User: One lysine, on a strand of this Shewanella histidine kinase, meets two loops of a nanobody. I have both sequences, each numbered sequentially.

Target: MPKIIFNSGELNQVLINILVNAIQACEYMTNHTSKIGVDLTQVNDEILLNVTDNGCGMSEEVQQRIFDAFYTTKPVGTGTGIGMSIVLQILEQHDAKIVVKSELNKGTSIQIYFPISTSM

Starting nanobody: QVQLAESGGGLVQPGGSLRLSCSASGGLSNIAIAGWYRQAPGKQRELVASIIDVGPPTTNYADSVKGRFTISRDNVEKRVYLEMNNLKPEDTAVYYCNAQRLLRNYWGQGTQVTVSS

This is the structural model for those sequences.
Amino acid sequence: MPKIIFNSGELNQVLINILVNAIQACEYMTNHTSKIGVDLTQVNDEILLNVTDNGCGMSEEVQQRIFDAFYTTKPVGTGTGIGMSIVLQILEQHDAKIVVKSELNKGTSIQIYFPISTSM
Amino acid sequence: QVQLAESGGGLVQPGGSLRLSCSASGGLSNIAIAGWYRQAPGKQRELVASIIDVGPPTTNYADSVKGRFTISRDNVEKRVYLEMNNLKPEDTAVYYCNAQRLLRNYWGQGTQVTVSS
């Protein structure tokens, strides 16, 4: 039988955590019309999730520091930083791929590609 | 952890061709971005080519290699390739395989490419 399919709870947790990040990135902007896009498409036996925002974005230097922090910083209390660590754990369990494209003051795009041809 | 190993470097005359290969421990399944960088003596490491394999694959090339180099990914052989054609002396460098898995970057040890008469 194929690999285990993302259950709706795991997909919701991935989506919610990514959306919270997009909303927060837009909240740092002033005199700005916030735009957040969500696209979920199926290509063959895989799902492509794309979440985009026109928020504050990140320079390449900031991106590298933040990405490293997901693996080295232990969470203290509650907060939005915990969300991406949870997303990465779910993605690892399902052999998923993730790409972040970001440009300072232009926004962020998060693309996730995960298989759906699985069974228990 | 992902371990990367390059092969295929060597000495070649100007106008010649080489094919670099990079293997990844555990295969390519979680690797969203793979690429080749190079570093000539006294210079900074620079991107040569990358391939993003989330959705339809997309590629990016340094201007200096467009039309001459081709990056590709073979999930069956679990390898990333750089086909280098019409090589020039300025292509002389150590070439490094790079892979990004779940936002973390990994690097190979490098393979020497020398283009000389």

How do they fit together?

Expert: The structures and outcomes here are all computed, with no measured affinities behind them. The nanobody's CDR1 and CDR2 flank that lysine, the target's Lys97. CDR3 reaches a hydrophobic patch that includes the target's Phe67, Phe70 and Leu88.

User: Does the nanobody mutant Arg104Lys, in CDR3, outperform the starting design?

Expert: Yes, it is predicted to bind better, and becomes the best design so far. Both side chains are positive and rest against the target's Tyr71, so the contacts leave the gain unexplained.

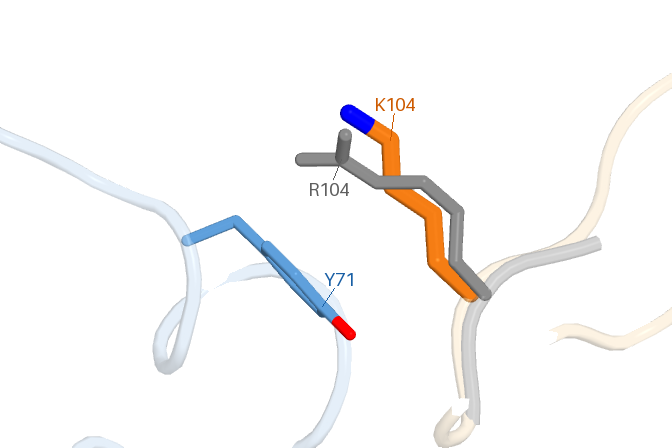
Arg104Lys beside target Tyr71, with the old side chain gray, the new one orange and target residues blue. Each close-up shows one of several predicted models, with close polar atoms joined by dashes; only those that persist from model to model count as bonds in the text.

User: Would Gly55Phe in CDR2 with Arg101His in CDR3 count as affinity-maturing?

Expert: No, predicted affinity erodes sharply, and no reliable pose emerges. Gly55 only grazed the target, while Arg101 formed a salt bridge with target Glu92. A bulky ring may not fit, or the mostly neutral histidine may forfeit that bridge; either mutation could be responsible.

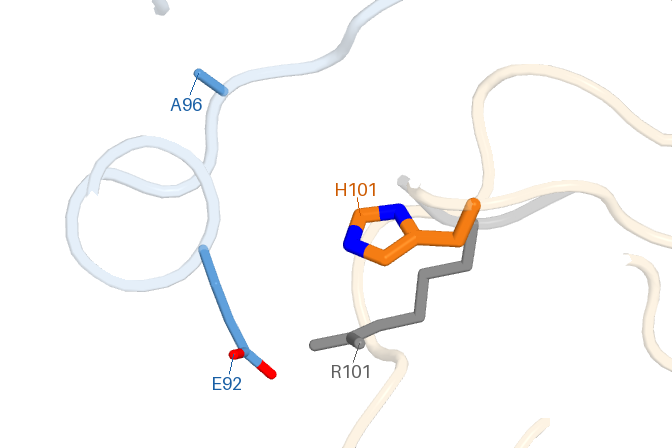
Arg101His laid onto the earlier pose, near target Glu92 and Ala96.

User: Does Gly55Ser alone sacrifice binding strength?

Expert: No, predicted strength is preserved. Glycine brushed the target's Val43, Glu46 and Tyr113, and serine merely brushes Val43 and Asn44. Its hydroxyl finds no partner, and the mutation is not kept.

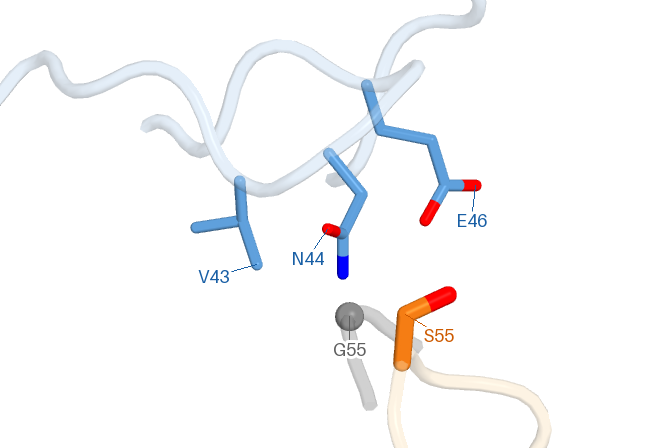
Gly55Ser near target Val43, Asn44 and Glu46.

User: Does Gly55Ser with Pro56Ile outperform the best design so far?

Expert: Yes, in the predictions it does, and both mutations carry forward. Isoleucine lies against target Val43, as proline did, but Ser55 now hydrogen-bonds to Glu46 and the Val43 backbone. Since serine alone was neutral, removing the rigid proline may let CDR2 settle into these bonds.

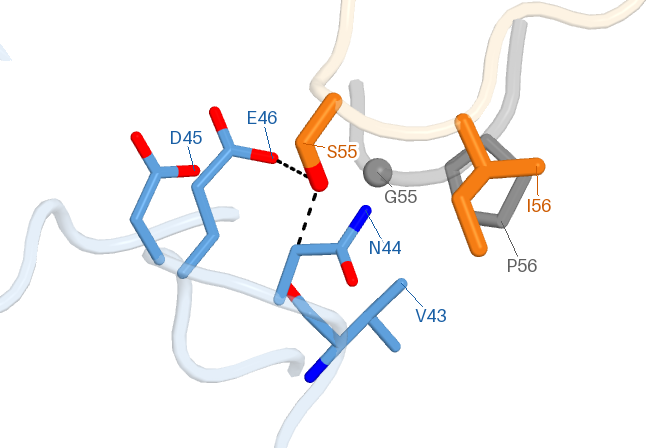
Gly55Ser and Pro56Ile by target Val43, Asn44, Asp45 and Glu46, with the old binder laid onto the new pose.

User: Would Thr58Glu, also in CDR2, mature affinity?

Expert: Yes, computed affinity improves, making this the best design so far. Threonine had no lasting contact, whereas the longer, negative glutamate forms a salt bridge with target Lys101. CDR1 also gains backbone bonds to the target's Leu91 and Lys97, which may contribute.

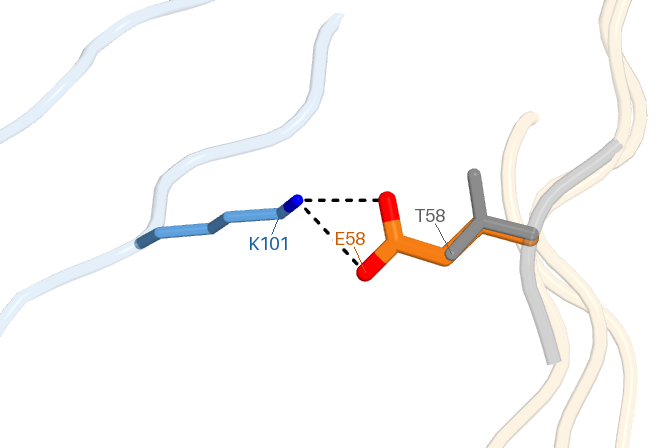
Thr58Glu with target Lys101.

User: Does Ser29Asp in CDR1 cost binding strength?

Expert: Yes, a great deal of predicted strength. Serine hydrogen-bonded to target Asp95, while aspartate holds no stable contact, and CDR1 loses those backbone bonds to Leu91 and Lys97. A negative charge held so close to the backbone may unsettle the loop beside Asp95.

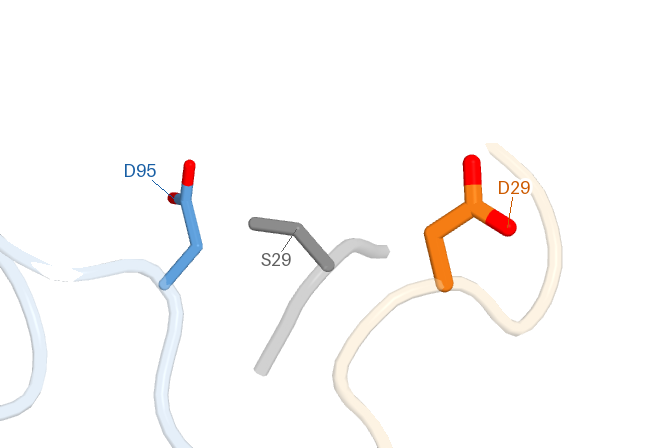
Ser29Asp near target Asp95.

User: Does Val54Thr in CDR2 beat the best design so far?

Expert: No, predicted performance is on par, so valine stays. Valine leaned on target Tyr113; the similarly shaped threonine also hydrogen-bonds to it and touches Lys97. The new bond may only repay the cost of taking a hydroxyl out of water.

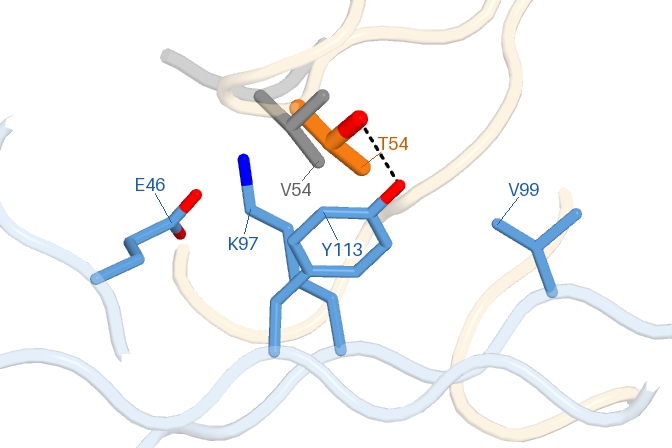
Val54Thr among target Glu46, Lys97, Val99 and Tyr113.

User: Would Ile31Gln in CDR1 with Leu102Tyr in CDR3 be affinity-maturing?

Expert: No, modelled affinity falls steeply. Tyrosine keeps leucine's backbone bond to target Tyr71 and adds contacts with Leu91 and Ala96. Glutamine, however, loses isoleucine's backbone bond to Lys97, and CDR1 lets go of Asp95 and Leu91. The two mutations' effects cannot be separated.

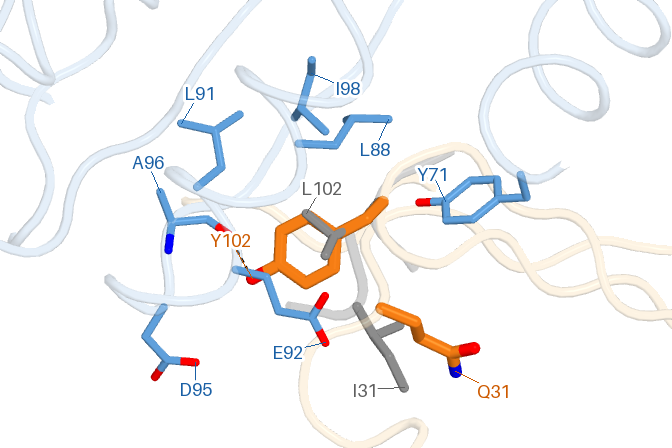
Leu102Tyr and Ile31Gln, with target residues including Tyr71, Leu91, Glu92 and Ala96.

User: Does Ile31Phe sacrifice strength?

Expert: Yes, it is expected to bind more weakly. The backbone bond to target Lys97 dwindles to a glancing touch, and CDR1's bonds to Asp95 and Leu91 disappear. Isoleucine probably helps by shaping the loop, since its own contact is through the backbone.

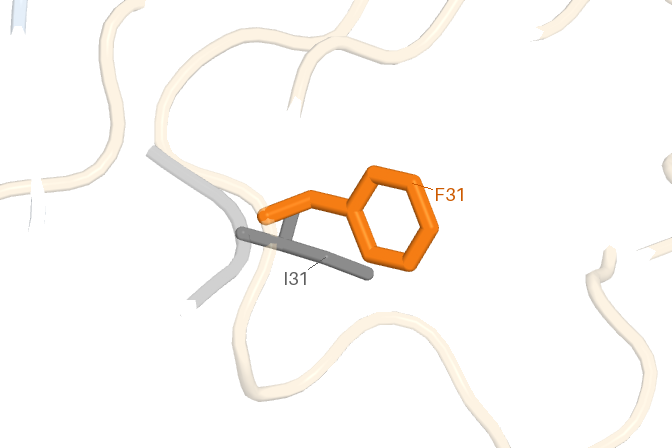
Ile31Phe, with no target residue close enough to be drawn.

User: Does Leu103Phe in CDR3 outperform the best design so far?

Expert: No, it is predicted to underperform by a wide margin. Leucine nestles among the target's Phe67, Phe70, Leu88, Ile98 and Val100. Phenylalanine keeps these and adds Met84, but CDR1 loses its bonds to Leu91 and Lys97. The larger ring may shift the nanobody, costing more than it gains.

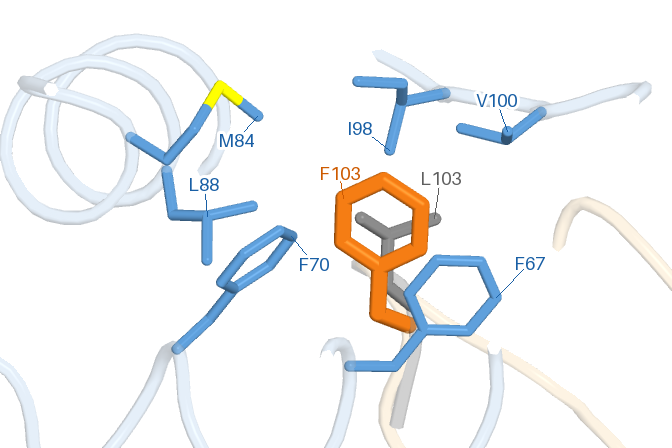
Leu103Phe among target Phe67, Phe70, Met84, Leu88, Ile98 and Val100.

User: Would Ser29Glu mature affinity?

Expert: No, predicted affinity stays flat, and serine remains. Glutamate loses the hydrogen bond to target Asp95 but still lies against it, despite their like charges. Charge alone therefore cannot explain the aspartate result; the longer side chain may give the carboxylate room to turn away.

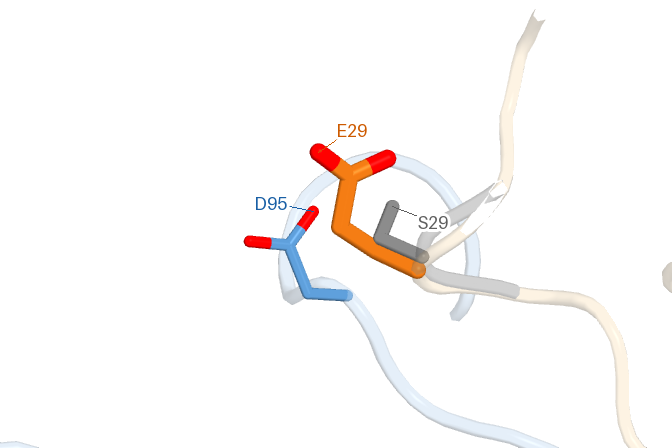
Ser29Glu beside target Asp95.

User: Does Asn30Gly in CDR1 give up binding strength?

Expert: Yes, the computed binding weakens. Asparagine's amide bonded to the target backbone at Leu91 and Ala96, whereas glycine only skims Lys97. The neighbors' bonds to Asp95 and Lys97 vanish too, suggesting that Asn30 anchors the loop.

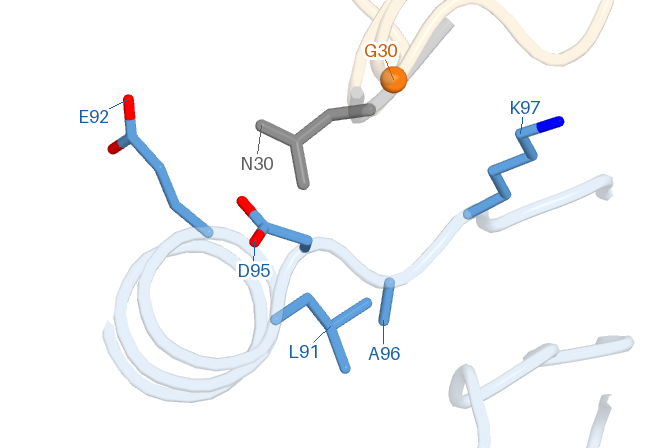
Asn30Gly near target Leu91, Glu92, Asp95, Ala96 and Lys97.

User: Does Ala32Ile in CDR1 outdo the best design so far?

Expert: No, its predicted binding is far poorer. Both residues press against target Lys97, but with isoleucine CDR1 loses its hold on Asp95 and Leu91. The branched side chain probably needs more room than this spot offers.

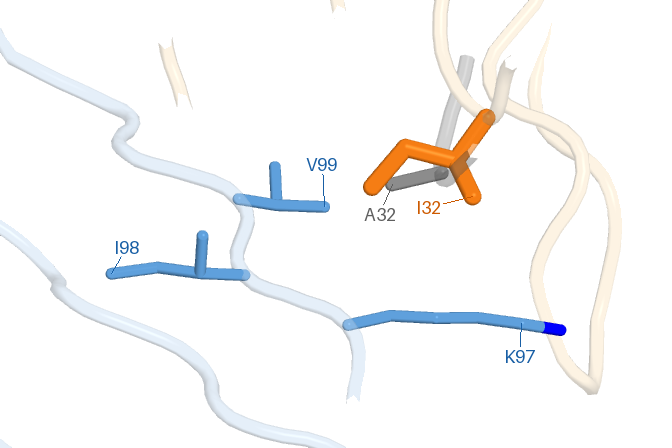
Ala32Ile by target Lys97, Ile98 and Val99.

User: Would Ile33Phe in CDR1 with Glu58Arg be an affinity-maturing pair?

Expert: No, predicted affinity drops heavily, and the model cannot place the nanobody with confidence. Ile33 sat against target Val99, and Glu58 paired with target Lys101. Arginine would face a like charge and phenylalanine may crowd the strand, but neither is tested alone.

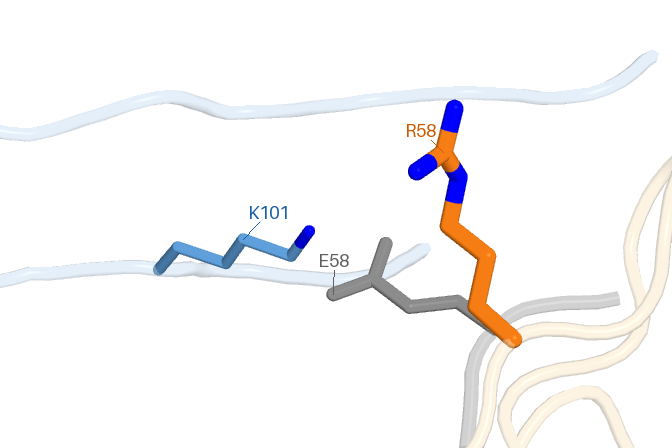
Glu58Arg laid onto the earlier pose, near target Lys101.

User: Does Val54Tyr sacrifice strength?

Expert: Yes, modelled strength declines. Tyrosine keeps valine's contact with target Tyr113 and adds Val99, yet the nanobody's Ile31 and Ala32 lose touch with Lys97. With threonine tolerated here, size seems a likelier problem than polarity.

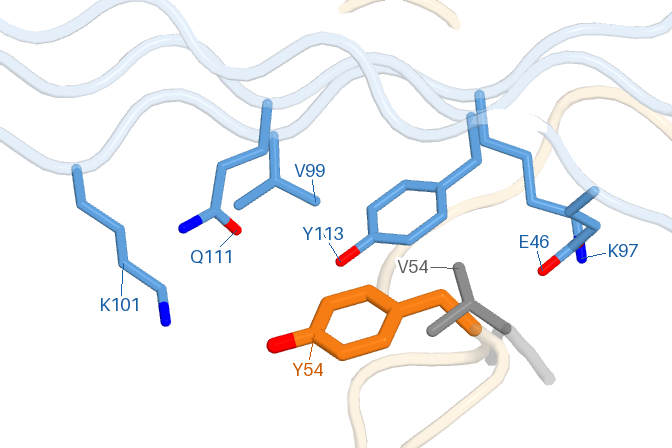
Val54Tyr among target residues including Lys97, Val99 and Tyr113.

User: Does Ser55Val with Leu102Ala outperform the best design so far?

Expert: No, it is predicted to do much worse, with no dependable pose. Valine lacks the hydroxyl that bonded to target Glu46, and alanine offers less surface than leucine against Glu92. Either loss could matter.

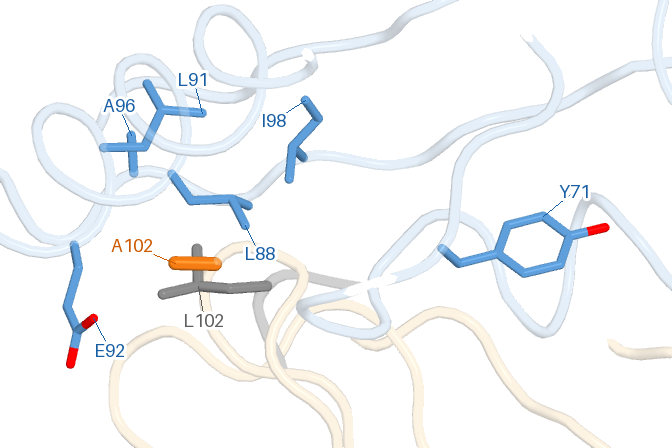
Leu102Ala near target residues including Tyr71, Leu91 and Glu92.

User: Which design comes out best overall?

Expert: The one carrying Gly55Ser, Pro56Ile, Thr58Glu and Arg104Lys. It has a confidently modelled interface and is predicted to bind far better than the start.

Final nanobody: QVQLAESGGGLVQPGGSLRLSCSASGGLSNIAIAGWYRQAPGKQRELVASIIDVSIPETNYADSVKGRFTISRDNVEKRVYLEMNNLKPEDTAVYYCNAQRLLKNYWGQGTQVTVSS

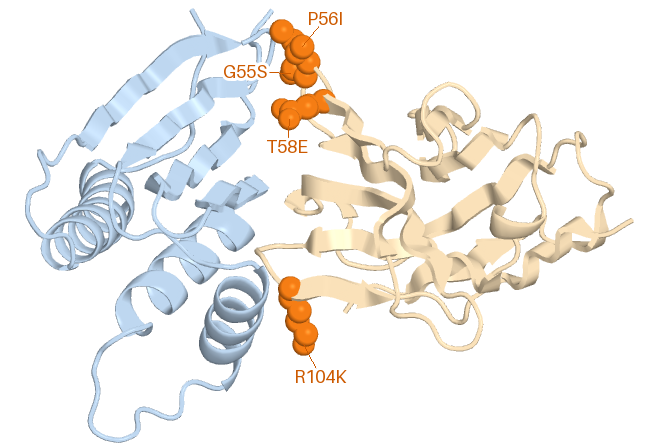
The whole final complex, with the target pale blue, the nanobody pale orange and the side chains that differ from the start as orange spheres.

User: What does this target want from a binder?

Expert: In CDR3, the predictions favor leucine at 103 for the hydrophobic patch, Leu102 and Lys104 against target Tyr71, and Arg101 opposite target Glu92.

In CDR2, they favor Asp53 paired with target Lys97, a compact residue at 54, Ser55 with Ile56 beside target Glu46 and Val43, and an acidic residue at 58 facing target Lys101.

In CDR1, they favor Asn30 and Ile31 bonding to the target backbone, a small Ala32 against Lys97, and Ile33 on Val99.

They disfavor aspartate at 29, glycine at 30 and extra bulk at 31, 32, 54 or 103. Even where a larger side chain adds a contact, the modelled design tends to lose CDR1's hydrogen bonds and fare worse.